# A nanobody on a helical, acidic face: a walk through the edits

The target is a DUF1659 domain-containing protein from the Terrabacteria group of bacteria; the chain used here may be one domain of it. DUF marks a domain of unknown function.

Target sequence: MGKMQLLFSNEVTLDDNRSMRLEYKITENLKADSGEPYYGIQIAKYLGNNVEIDEIKGISYSKDKVEAIIKILYENVVTPISMVEIIDDLITLEAV

The site lies on two helices and the loop joining them. One helix offers Ile72, Glu75 and Asn76, the loop Val77, Val78 and Thr79, and the next helix runs from Ile81 to Leu93, with Glu94 and Ala95 just beyond. Oily side chains such as Ile86 and Leu93 sit among acidic ones: Glu75, Glu85, Asp89 and Glu94.

The binder is a nanobody, a single antibody domain that makes contact mostly through three loops, CDR1 to CDR3. Its residues are numbered sequentially along the chain, not by an antibody scheme.

Starting design: EVQLQASGGGLVQPGGSLRLSCAASGITLDNYLMSWYRQAPGKQREVVATILPNGEKFYQDSVEGRFTISRDMAKNTVYLQMNSLKPEDTAVYFCNAKNLRNAALRYWGQGTQVTVSS

No laboratory measurements stand behind this document: structures and binding outcomes alike are computed. At each step, edits are made to the working design, the best so far, and the result is compared with it.

## Step 1: serine in place of Asp30, aspartate in place of Glu56

What happens when CDR1 loses an acid at position 30, while CDR2 keeps one at 56 but on a shorter side chain?

Result: the pair comes out ahead in the prediction, and both edits are carried forward. Neither residue 30 touches the target steadily. Glu56 sits close to the target's Glu75, a like charge, and Asp56 still does. Removing one negative charge from a binder that faces an acidic surface may help, but the contacts do not settle which edit matters.

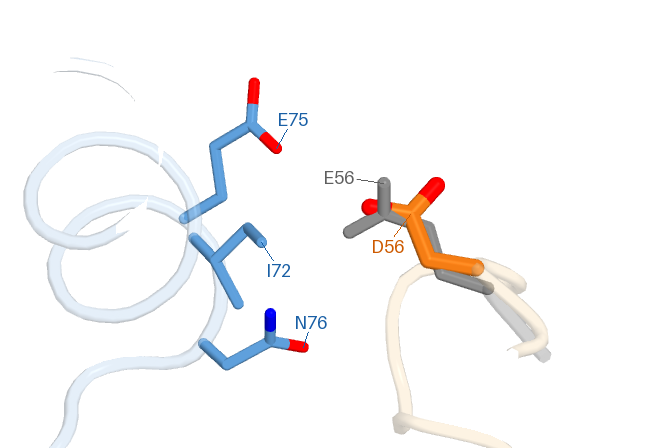
Aspartate in place of Glu56, with the old side chain in gray, the new one in orange, and the target's Ile72, Glu75 and Asn76 in blue. The close-ups each come from a single predicted structure, whose polar contacts are dashed; only those that persist from model to model count as bonds in the text.

## Step 2: methionine in place of Leu33, glutamine in place of Arg101

How does the design fare when one oily CDR1 residue replaces another, and a charged CDR3 residue becomes neutral?

Result: the modelled interface improves, and the working design takes both edits. Leu33 packs against the target's Ile86; Met33 rests on its Asp89 instead. Arg101 hydrogen-bonds through its side chain to the backbone of the target's Asn76 and Val77, and Gln101 keeps those bonds while giving up packing on Val77. The likely reading is that position 101 does not need a positive charge, though the two edits are not separated.

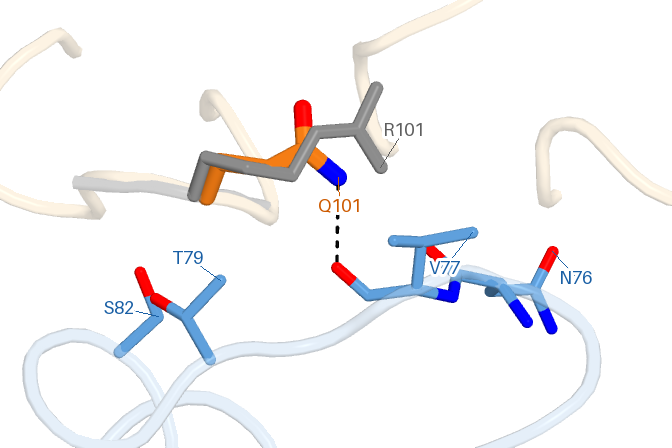
Glutamine in place of Arg101, near the target's Asn76, Val77, Thr79 and Ser82.

## Step 3: arginine in place of Leu100, valine in place of Ala103

What if CDR3 swaps an oily residue for a charged one at 100, and gains a little bulk at 103?

Result: the pair is far inferior by the score, so the working design stays as it was. Leu100 packs on the target's Val78 and Ile86. Arg100 leaves both, reaching the backbone of Asn76 and packing on Val77. Val103 keeps the contacts of Ala103. A charged side chain probably suits this oily patch poorly, but the valine may share the blame.

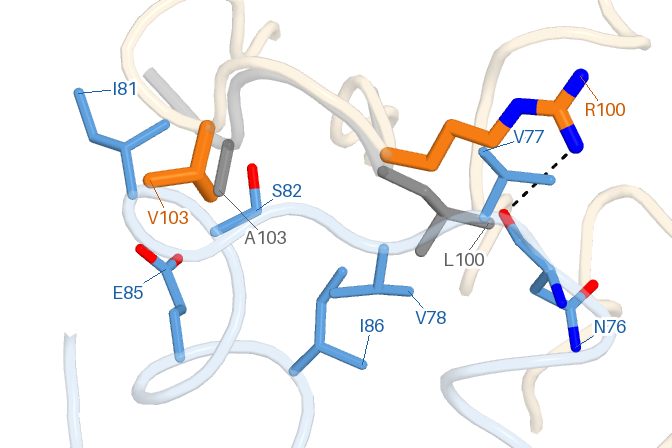
Arginine in place of Leu100 and valine in place of Ala103, with the target's Asn76, Val77, Val78, Ile81, Ser82, Glu85 and Ile86.

## Step 4: arginine in place of Lys98, histidine in place of Leu100

Is one positive charge as good as another at 98, and does a polar ring serve at 100?

Result: together these edits are much less likely to bind, by the model, and neither is kept. Lys98 forms salt bridges, pairings of opposite charges, with the target's Glu85 and Asp89, and packs on Ile86. Arg98 holds only the Asp89 bridge. His100 gives up Val78 and Ile86, and its backbone hydrogen bond to Ser82 goes too. Histidine's polarity is a plausible part of the cost.

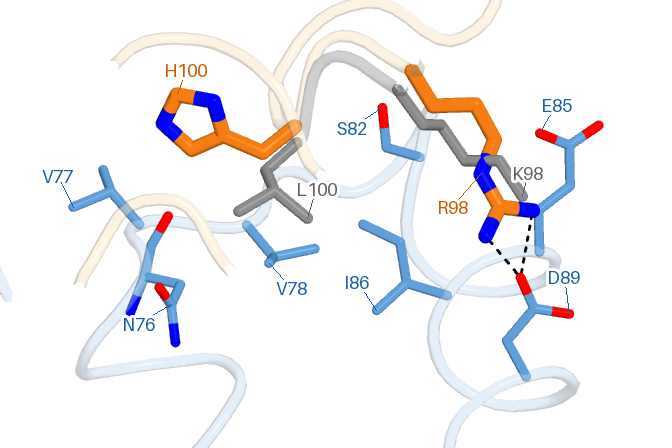
Arginine in place of Lys98 and histidine in place of Leu100, with the target's Asn76, Val77, Val78, Ser82, Glu85, Ile86 and Asp89.

## Step 5: glutamine in place of Asn54, serine in place of Asn99

Does CDR2 care about the length of an amide side chain at 54, with a smaller polar residue at 99 in CDR3?

Result: the design comes out behind in the prediction, by a plain margin, and the working design is unchanged. Asn54 hydrogen-bonds to the target's Glu75. Gln54 still packs there and keeps its backbone bond to Asn76, but loses the Glu75 bond. Residue 99 has only a marginal contact with Ser82 either way. The longer side chain may simply fit less well.

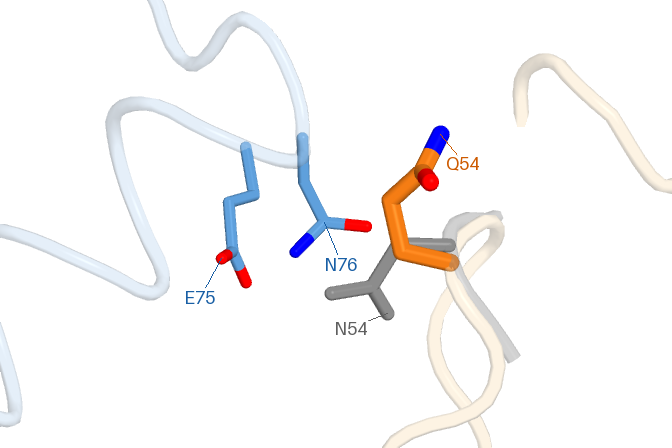
Glutamine in place of Asn54, beside the target's Glu75 and Asn76.

## Step 6: arginine in place of Gln101, glutamine in place of Arg106

What follows if the arginine returns at 101 while another CDR3 arginine, at 106, becomes neutral?

Result: this is predicted to be strongly damaging, and the edits are dropped. Arg101 does not recover the side-chain bonds that Gln101 makes to the backbone of the target's Asn76 and Val77. At 106, a salt bridge with Glu85 becomes an ordinary hydrogen bond. The lost bonds at 101 are one likely cost, but the effects remain entangled.

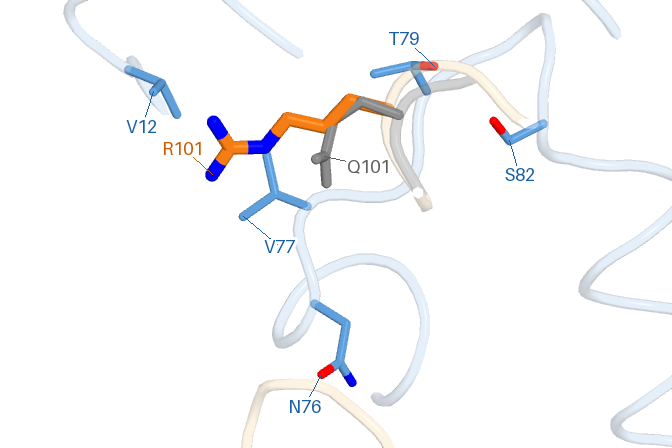
Arginine in place of Gln101, with the target's Val12, Asn76, Val77, Thr79 and Ser82.

## Step 7: glycine in place of Pro53, glutamate in place of Asp56, arginine in place of Gln101

And if arginine at 101 comes with two CDR2 edits instead?

Result: the trio is predicted to be tolerated, scoring about level with the working design, which therefore stays. This time Arg101 does bond to the backbone of Asn76 and Val77 on the target. Gly53 trades packing on Asn76 for a backbone hydrogen bond to it, and Glu56 remains near Glu75. Lys98, however, loses its bridge to Glu85. Gains and losses may cancel.

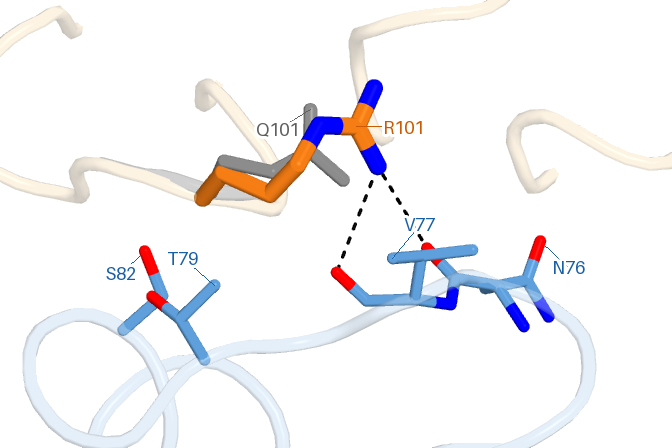
Arginine in place of Gln101, with the target's Asn76, Val77, Thr79 and Ser82.

## Step 8: leucine in place of Phe58, serine in place of Arg106

Is an oily side chain enough at 58 in CDR2, or does the aromatic ring matter, when 106 also loses its charge?

Result: the modelled interface deteriorates sharply, and the working design stands. Leu58 packs on the same target residues as Phe58, Leu93 and Ala95. Ser106 has no steady contact where Arg106 bridges to Glu85. Leucine is smaller and lacks the ring, so it may fill the space less well, but the contact at 58 does not show this directly.

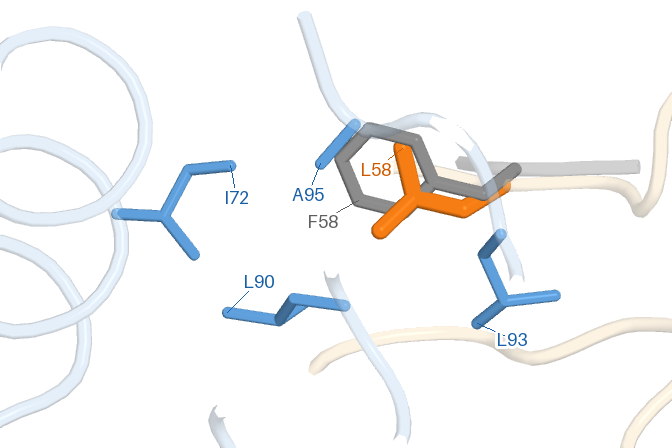
Leucine in place of Phe58, with the target's Ile72, Leu90, Leu93 and Ala95.

## Step 9: phenylalanine in place of Leu100, aspartate in place of Asn102

If 100 stays oily but grows a ring, and 102 takes on a negative charge, which way does the prediction move?

Result: it falls far behind, and nothing is carried forward. Phe100 keeps Val78 and Ile86 and adds Asn76, so lost packing there is not the explanation. Asp102 loses the backbone hydrogen bond that Asn102 makes to the target's Ser82. A new negative charge on an acidic site is a reasonable suspect, although the ring's bulk could also count.

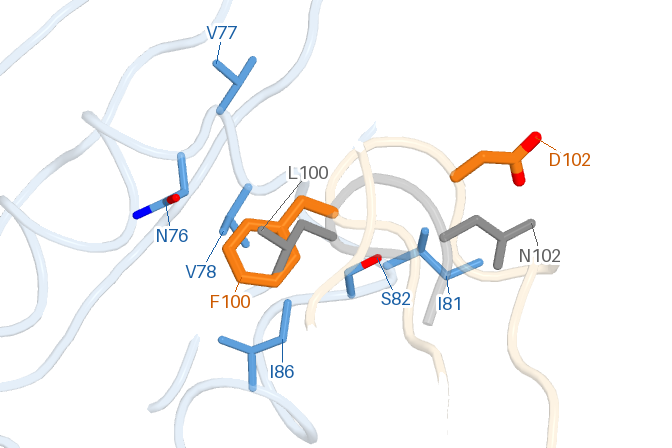
Phenylalanine in place of Leu100 and aspartate in place of Asn102, with the target's Asn76, Val77, Val78, Ile81, Ser82 and Ile86.

## Step 10: arginine in place of Lys98, lysine in place of Ala103

With so much acid on the target, does a long, positive side chain at 103 help, alongside arginine at 98?

Result: the pair is far inferior by the score, and the working design keeps Lys98 and Ala103. Arg98 retains both salt bridges, to Glu85 and Asp89, but not the packing on Ile86. Lys103 shifts to Ile81 and loses both the backbone bond to Ser82 and the packing on Glu85. There is probably room at 103 only for something small.

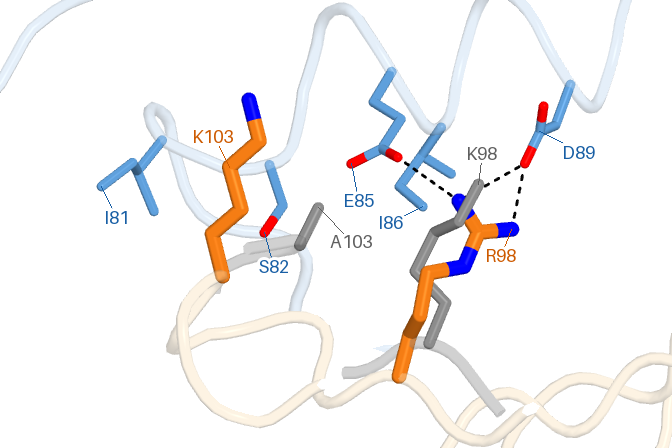
Arginine in place of Lys98 and lysine in place of Ala103, with the target's Ile81, Ser82, Glu85, Ile86 and Asp89.

## Step 11: leucine in place of Phe58, arginine in place of Leu100

What do these two edits, each seen before with a different partner, do together?

Result: they are predicted to be heavily damaging, and the working design does not change. Leu58 again keeps Leu93 and Ala95. Arg100 again exchanges the target's Val78 and Ile86 for Val77 and the backbone of Asn76. The mismatch of charge and oily surface remains a fair inference at 100, but the share owed to 58 stays unknown.

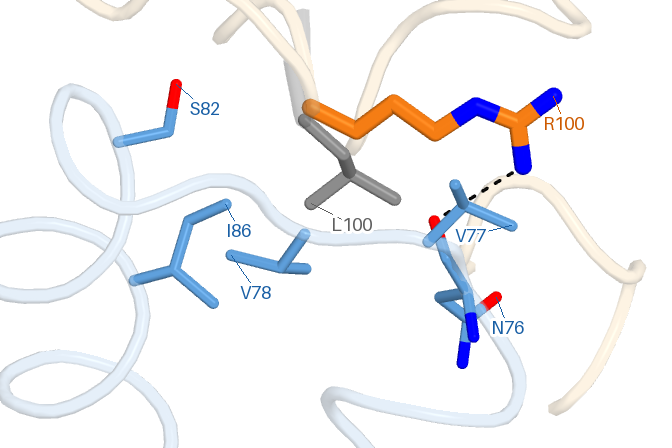
Arginine in place of Leu100, with the target's Asn76, Val77, Val78, Ser82 and Ile86.

## Step 12: tryptophan in place of Tyr59, tyrosine in place of Lys98

Can an aromatic residue do lysine's job at 98, while 59 in CDR2 takes a larger ring?

Result: this version is much less likely to bind, by the model, and is set aside. Tyr98 hydrogen-bonds to the target's Glu85 and packs on it, but being uncharged it cannot form the salt bridges to Glu85 and Asp89. That loss is the likeliest reason. Residue 59 makes only slight contact with Leu93 before and after.

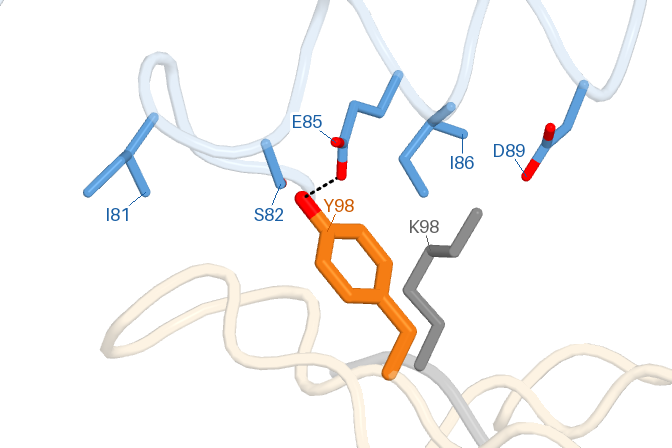
Tyrosine in place of Lys98, with the target's Ile81, Ser82, Glu85, Ile86 and Asp89.

## Step 13: glycine in place of Pro53, serine in place of Ala104, glutamine in place of Arg106

What if glycine at 53 is joined by two CDR3 edits, one of them removing the charge at 106?

Result: the trio is superior by the score, and all three edits enter the working design. Gly53 replaces packing on the target's Asn76 with a backbone hydrogen bond to it. Residue 104 has no steady contact in either form. Gln106 scarcely meets Glu85, so a salt bridge is gone, and Leu100 no longer packs on Val78 or Ile86. The contacts do not explain the gain.

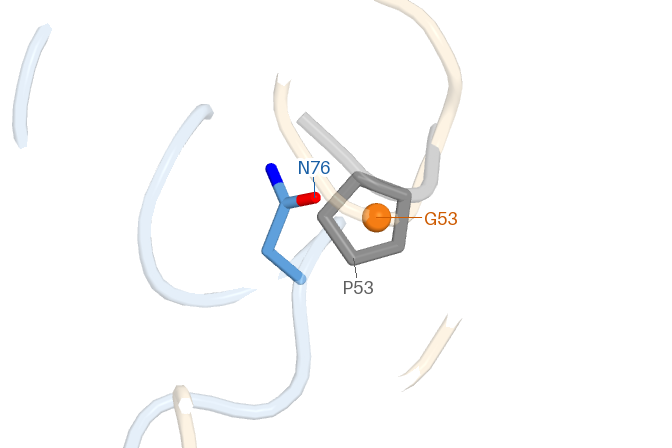
Glycine in place of Pro53, beside the target's Asn76.

## Step 14: leucine in place of Asn54, valine in place of Asn99

How do two oily side chains fare where two amides sit?

Result: the modelled interface deteriorates badly, and both asparagines remain. Asn54 bonds to the target's Glu75 through its side chain and to Asn76 through its backbone; Leu54 does neither and only packs on Glu75. Val99 loses the backbone bond to Ser82. An oily side chain cannot hydrogen-bond to Glu75, which probably accounts for part of the drop.

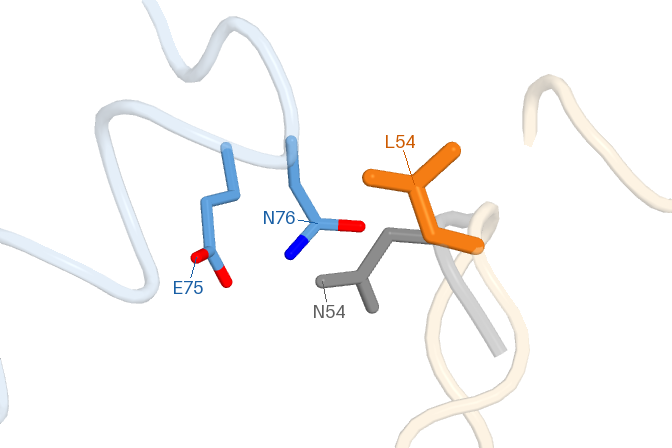
Leucine in place of Asn54, beside the target's Glu75 and Asn76.

## Step 15: valine in place of Phe58, serine in place of Gln101

What does trimming both positions do?

Result: the design comes out far behind in the prediction, and the working design holds. Val58 keeps the target's Leu93 but loses Ala95. Ser101 keeps its backbone hydrogen bond to Thr79 but no longer packs there. Both side chains are smaller than those they replace, so lost contact area is a sensible inference.

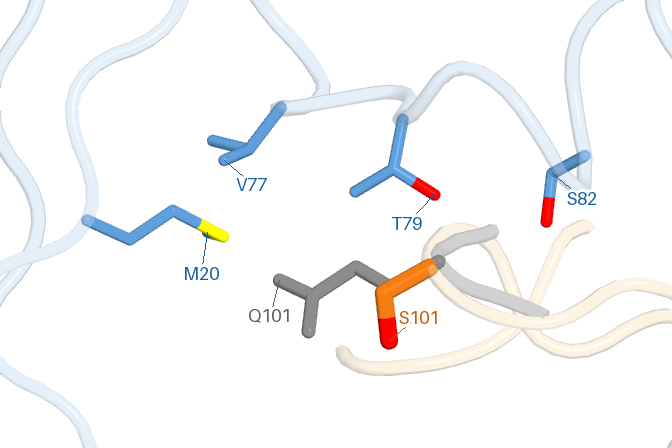
Serine in place of Gln101, with the target's Met20, Val77, Thr79 and Ser82.

## Step 16: glutamine in place of Asp56, serine in place of Lys98

Does removing the like charge near Glu75 pay, if lysine at 98 goes too?

Result: the pair is predicted to be severely damaging, and neither edit is kept. Gln56 gains a hydrogen bond to the target's Asn76. Ser98 manages one to Glu85, but the salt bridges to Glu85 and Asp89 and the packing on Ile86 disappear. The short, neutral serine is the likelier problem, though the step does not isolate it.

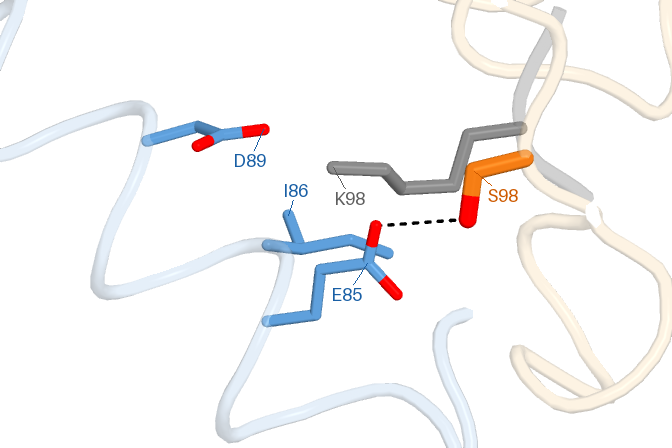
Serine in place of Lys98, with the target's Glu85, Ile86 and Asp89.

## Step 17: isoleucine in place of Phe58, lysine in place of Leu100, serine in place of Gln101

What becomes of the design when three contact positions change at once?

Result: it is far inferior by the score, and the working design stays. The model does not settle on a reliable placement for this version, so there are no new contacts to interpret. The old ones include Phe58 on the target's Leu93 and Ala95, and Leu100 on Asn76. Why the trio fails cannot be read from the structure.

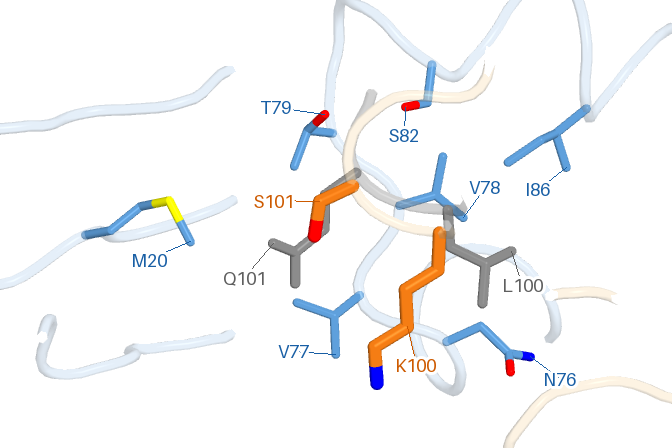
Lysine in place of Leu100 and serine in place of Gln101, with the target's Met20, Asn76, Val77, Val78, Thr79, Ser82 and Ile86.

## The design that stands

The best design overall is the one reached at step 13. It carries Ser30, Met33, Gly53, Asp56, Gln101, Ser104 and Gln106, and is predicted to be far superior to the starting design. Whether it binds in reality is unknown.

Final design: EVQLQASGGGLVQPGGSLRLSCAASGITLSNYMMSWYRQAPGKQREVVATILGNGDKFYQDSVEGRFTISRDMAKNTVYLQMNSLKPEDTAVYFCNAKNLQNASLQYWGQGTQVTVSS

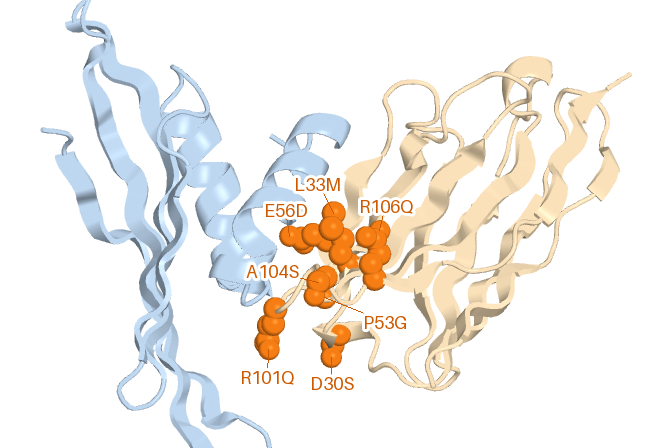
The whole final complex, target in pale blue and binder in pale orange, with side chains that differ from the start as orange spheres.

## What this target wants from a binder

The predictions favor a lysine at 98, set between the target's Glu85 and Asp89. Tyrosine and serine lose the charge; arginine keeps it, yet both versions carrying it fall far behind. At 100 they favor leucine: arginine, histidine, lysine and phenylalanine all appear in much weaker designs. At 58 they favor phenylalanine against Leu93 and Ala95, over leucine, valine or isoleucine. Every one of these edits came with a partner, so the patterns are suggestive, not proven.

Asn54 seems best kept for its bond to Glu75, since both glutamine and leucine accompany losses. Asn99 changed only alongside it, so its own weight is unclear. Position 103 appears to want a small residue such as alanine, and a negative charge at 102 looks risky.

Some positions depend on company. Gln101 is favored, arginine there ranges from level to far worse, and serine appears only in poor designs. Glutamine at 106 sits in both a losing and a winning combination, so its salt bridge does not look essential. Glycine at 53 is at least tolerated in both its trials.

In short, the predictions favor a well-placed positive charge for the acidic helix, oily or aromatic side chains near its far end, and an amide facing Glu75. They advise against charge at 100, bulk at 103, and trusting a contact count alone: several edits keep their contacts and still score poorly.